Mutations in a minibinder against a DUF6362 domain-containing protein

The target was a bacterial DUF6362 domain-containing protein, represented by this sequence: MAERHWTTDDVADHFEEAFRTLRKLPAVKARGHFSGWPQVLRSPREIAAMEPEPMRVWPSAAAITRLEQTFDWVLWIEEAERRLVWSRAARVPWKQIAGEMGCDRTTAWRRWQLALTKIAARLNA

The minibinder started with this sequence: SNLSPAEQKEKEKRLEGEFLDKMDRILLDYKKAKEKAGGGEKQAVRPSALAKFVQAYHQAVAAARQ

Every structure here, and every rise, fall or lack of change in binding, was estimated by computation rather than measured.

1. Let's begin with L27V, in the binder's first helix, where leucine rested against target F71 and V74. Relative to the starting design, our running best, the mutation was predicted to strongly disfavor complex formation. The mutant could not be placed reliably on the target. Valine is shorter than leucine and less comfortable in a helix, so it probably fitted this hydrophobic patch poorly.

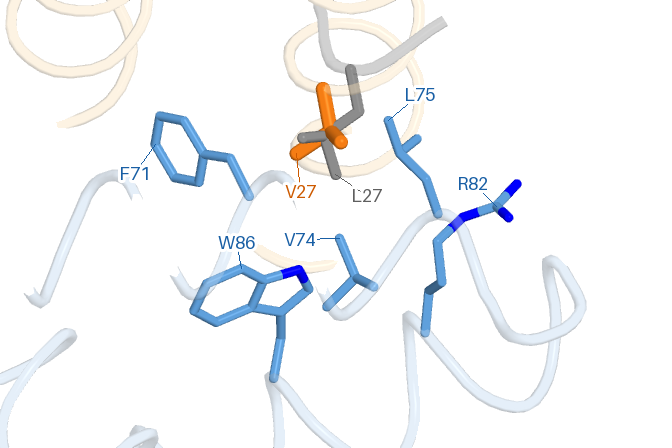
L27V with target F71, V74, L75, R82 and W86, showing the old side chain in gray, the new one in orange and the target's residues in blue. Throughout, dashed lines are the polar contacts of just the one model drawn; a bond that most other predictions lack is treated as absent in the text.

2. Next came L20Y, in the same helix, at a leucine that lay against target R83. Modelled binding held steady, and the running best kept its leucine. The tyrosine touched target W86 and S87 as well as R83, while binder K13 lost its contact with target Q96. There seemed to be room for a ring, but the gains and losses may have cancelled.

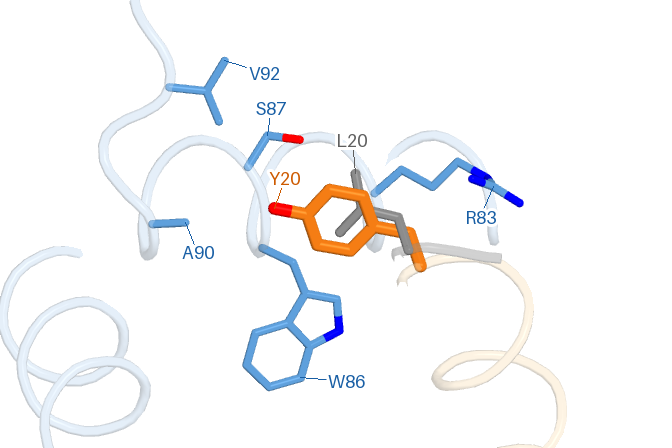
L20Y with target R83, W86, S87, A90 and V92.

3. G17N added a side chain to a first-helix position that only grazed target R83. Predicted binding was flat against the running best, so the mutation was not kept. The asparagine formed hydrogen bonds with target R83, including through backbone. Such bonds compete with bonds to water, which may be why they brought no net benefit.

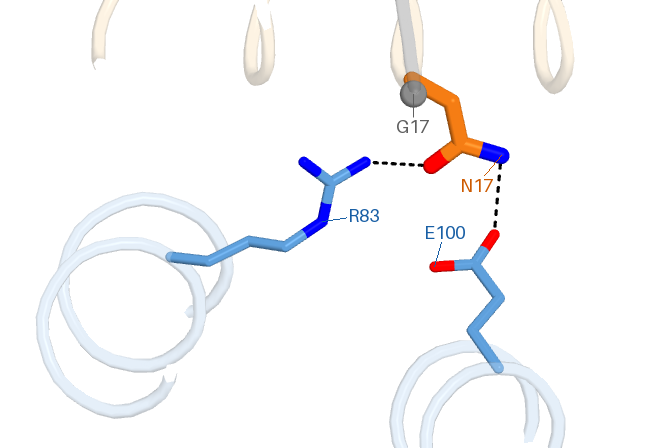
G17N with target R83 and E100.

4. H58W took us to the binder's second helix, where histidine hydrogen-bonded to the backbone of target L25 and leaned on A27. The computed outcome was a large loss of binding compared with the running best. No trustworthy arrangement of the complex emerged. A backbone partner demands a precise distance and angle, and the much larger tryptophan probably could not meet them.

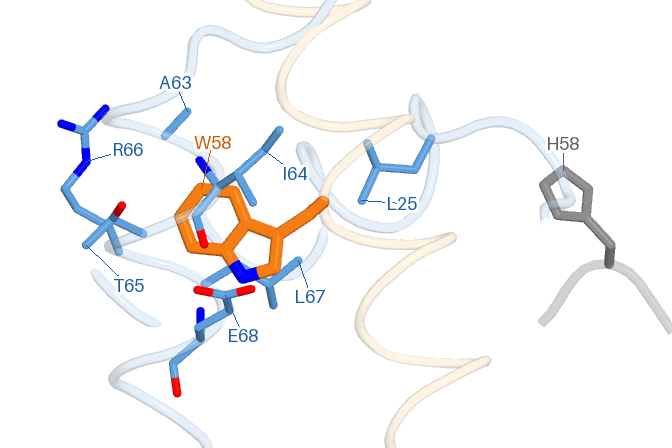
H58W laid onto the earlier design's pose, with target residues including L25, I64, L67 and E68.

5. F53P replaced a second-helix phenylalanine that sat against target F71. It left the binder's predicted hold far looser than that of the running best, with no dependable bound structure to inspect. Proline lacks the backbone hydrogen that a helix needs, so the damage may have come from distorting the helix, quite apart from removing the ring.

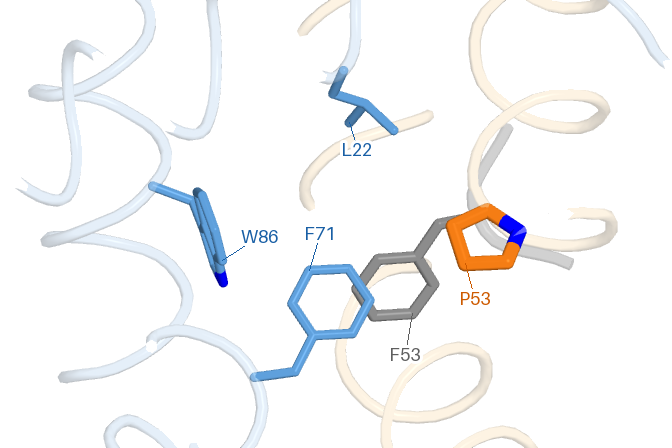
F53P with target L22, F71 and W86.

6. One position along, V54L changed a valine nestled against target L22 and L25. The model said that this greatly weakened the interface relative to the running best. Yet leucine touched the same target residues, so the contacts alone did not explain the result. Perhaps the spot was already snug, and a longer side chain crowded it.

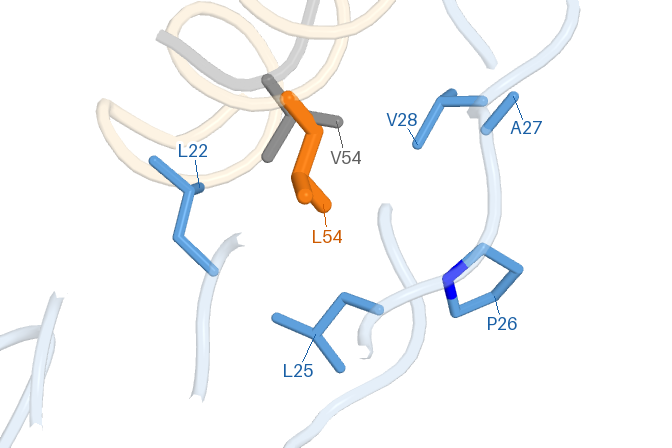
V54L with target L22, L25, P26, A27 and V28.

7. R46T lay near the start of the second helix, where arginine pressed against target E68 and made a salt bridge with D72. Relative to the running best, the mutation was predicted to favor complex formation, and this mutant became the new running best. Threonine gave up the salt bridge, stayed against target E68 and also touched F71. A compact side chain may have settled more easily beside that ring than a long, flexible one.

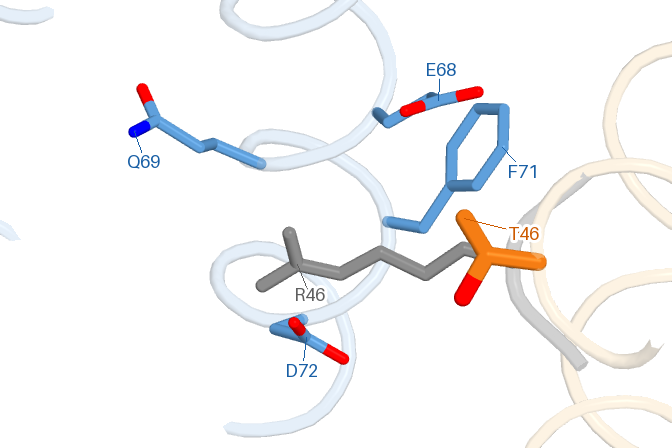
R46T with target E68, Q69, F71 and D72.

8. With R46T carried forward, H58R was tried. The binder's histidine now hydrogen-bonded to the backbone of target L25 and A27, besides resting on A27. Binding dropped sharply, according to the model, and the mutant found no convincing position on the target. Arginine can donate hydrogen bonds too, but its length probably put the donors in the wrong place for this loop.

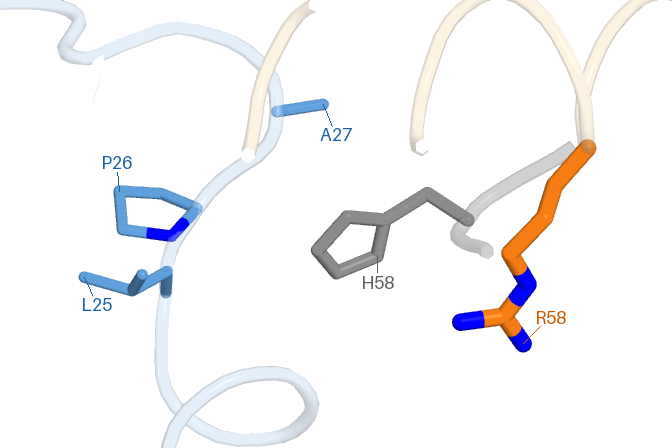
H58R laid onto the earlier design's pose, with target L25, P26 and A27.

9. H58F exchanged that same histidine, with its bonds to the backbone of target L25 and A27, for a nonpolar ring. Predicted binding was far down against the running best, and the geometry of the complex was left uncertain. Phenylalanine's side chain cannot make those hydrogen bonds, which suggested that a flat ring alone was not enough here.

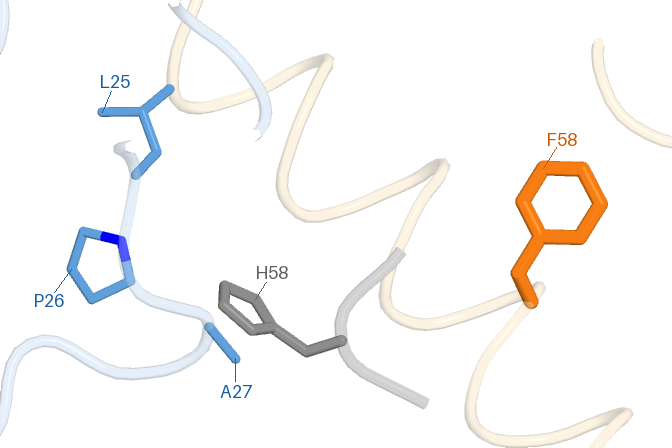
H58F laid onto the earlier design's pose, with target L25, P26 and A27.

10. Back in the first helix, K13H replaced a lysine that lay along target Q96. The predicted outcome was a large loss of binding relative to the running best. Histidine hardly reached Q96, binder E16 lost its hydrogen bond to that residue, and binder Y30 no longer packed against target F71 and D72. Lysine's reach may have helped to seat the whole helix.

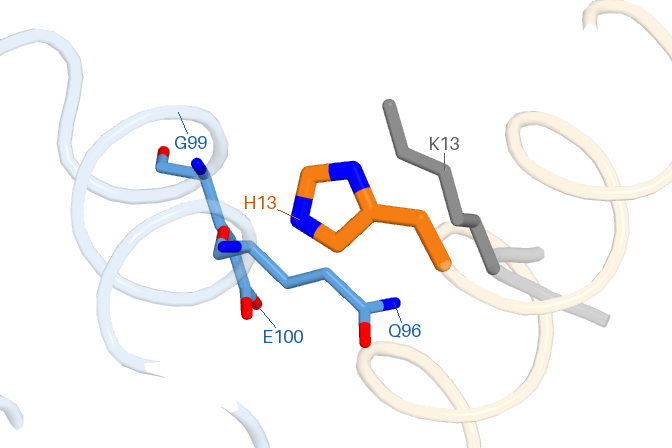
K13H with target Q96, G99 and E100.

11. F53I put a branched aliphatic side chain where the binder's phenylalanine met target F71. It left the modelled hold tighter than that of the running best, and was carried forward with R46T. Isoleucine touched target L22 as well as F71. Elsewhere, binder F19, L20 and L50 gained contacts with target L22, F19 and W37, respectively, while binder L27 lost target V74, and binder T46 and A49 lost target F71. Unlike proline, isoleucine probably preserved the helix while letting the hydrophobic surfaces settle together.

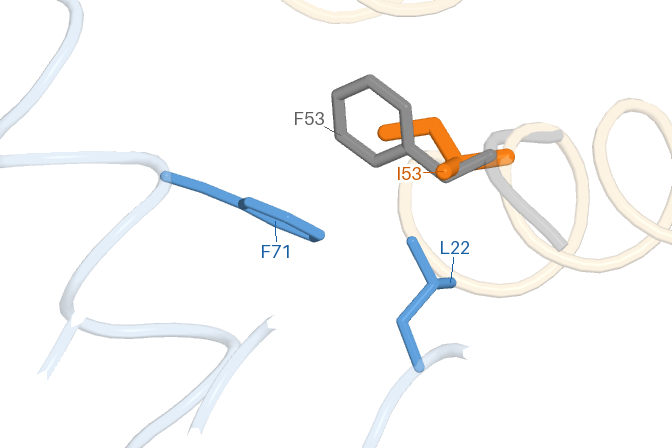
F53I with target L22 and F71.

12. H58N offered a smaller polar side chain in place of the binder histidine, still bonded to the backbone of target L25 and A27. In the model it weakened the interface relative to the running best. Asparagine stayed against target A27 but made no such hydrogen bonds. Binder L20 and L50 lost target F19 and W37, respectively, although binder M23 gained target F71. Polarity apparently needed histidine's reach and shape to be useful here.

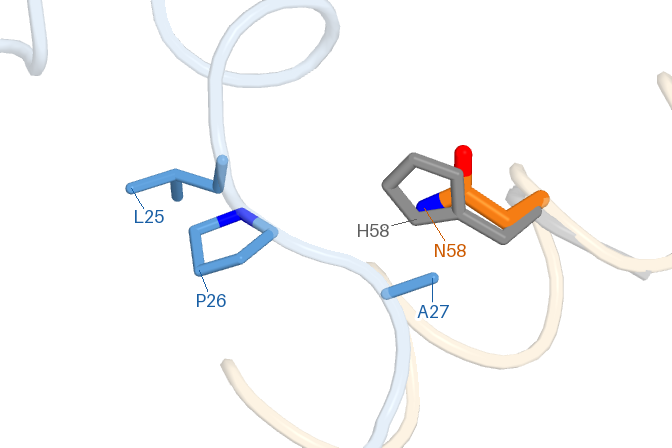
H58N with target L25, P26 and A27.

13. Y30N changed a first-helix tyrosine that hydrogen-bonded to target D72 and lay against L75. Compared with the running best, it was predicted to strongly disfavor the complex. Asparagine made no lasting contact, and the binder shifted. Its K13, L20 and L50 picked up target E100, W86 and L22, while its F19, L20 and T46 let go of target L22, F19 and E68, each in that order. Tyrosine had probably served as an anchor across a gap too wide for asparagine.

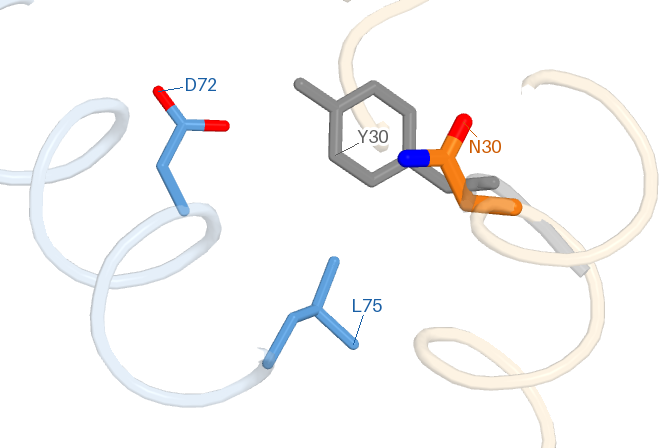
Y30N with target D72 and L75.

14. L27M was tried at the first-helix leucine, which by now touched target F71 and W86. Computed binding fell below that of the running best. Methionine contacted target F71 and V74, but binder Y30 lost its hydrogen bond to target D72 and its contact with L75, and binder L50 lost target W37. Taken with L27V, this suggested that leucine's shape mattered along with its hydrophobicity.

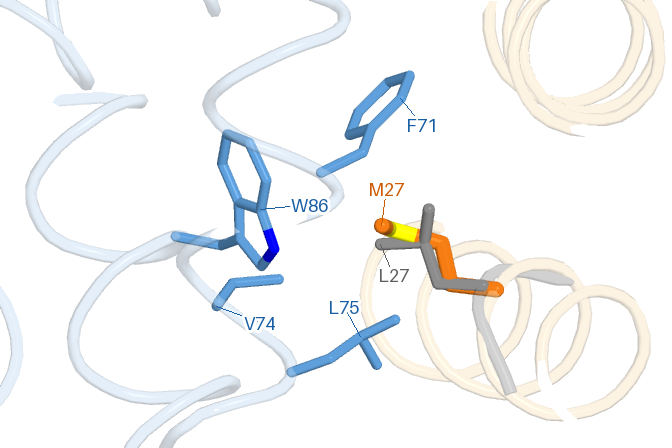
L27M with target F71, V74, L75 and W86.

15. Q55E placed a negative charge on the second helix, where glutamine had no persistent contact with the target. Predicted binding was about level with the running best, which stayed as it was. Glutamate found no regular partner either, presumably because this position faced mostly water.

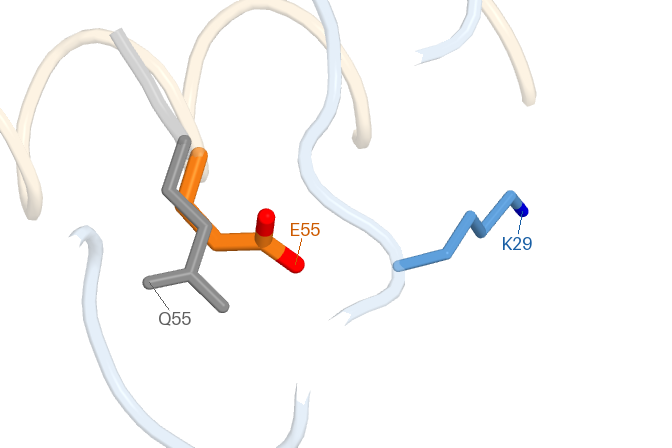
Q55E with target K29.

16. P47R replaced a proline near the start of the second helix that just brushed target E68. The outcome was a predicted gain in binding, and the mutant became the running best. Arginine lay against target E68 and formed a salt bridge with it. Binder F19 and L20 lost their respective contacts with target L22 and F19, and binder E16 came near the similarly charged target E100. The new charge pairing probably outweighed those costs.

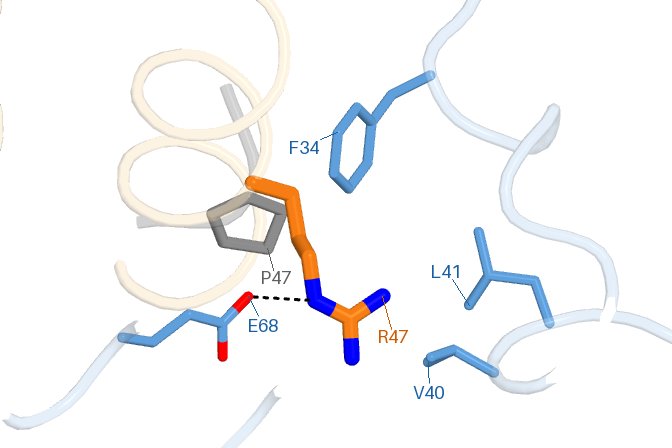
P47R with target F34, V40, L41 and E68.

The best design overall carried R46T, F53I and P47R. It ranked far above the start in predicted binding, with a confidently modelled interface, and had this sequence: SNLSPAEQKEKEKRLEGEFLDKMDRILLDYKKAKEKAGGGEKQAVTRSALAKIVQAYHQAVAAARQ

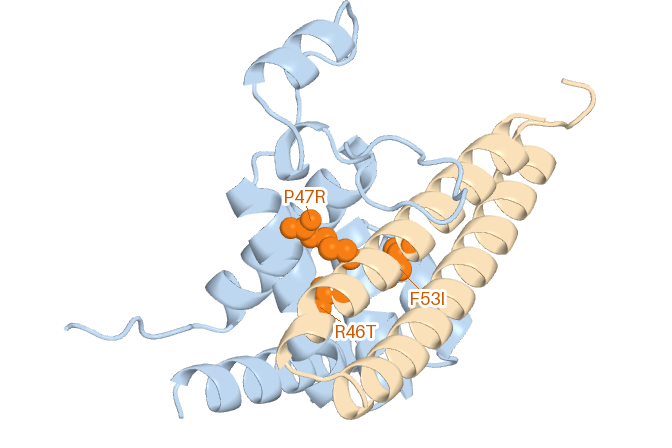
The whole final complex, with the target in pale blue, the binder in pale orange and the side chains changed by R46T, F53I and P47R as orange spheres.

So what did this target want from a binder? The predictions favored a closely fitted hydrophobic center, with binder L27, L50 and I53 around target F71, and binder V54 against target L22, L25 and W37. Shape mattered: leucine was preferred at 27, isoleucine at 53 and valine at 54.

Around that center, they favored binder H58 for the backbone of the target's L25 loop, Y30 for target D72 and L75, and the long K13 for target Q96. Beside target E68, they preferred a compact threonine at 46 and a positively charged arginine at 47. Binder D21, D24 and K34 made modelled salt bridges with target R83, R82 and D72, respectively, though no mutant tested them.

Extra contacts at binder positions 17 and 20, and a negative charge at 55, made little predicted difference. What the predictions argued against was proline in the middle of the second helix, more bulk at 54, shorter side chains at 13 and 30, and every replacement tried for L27 or H58.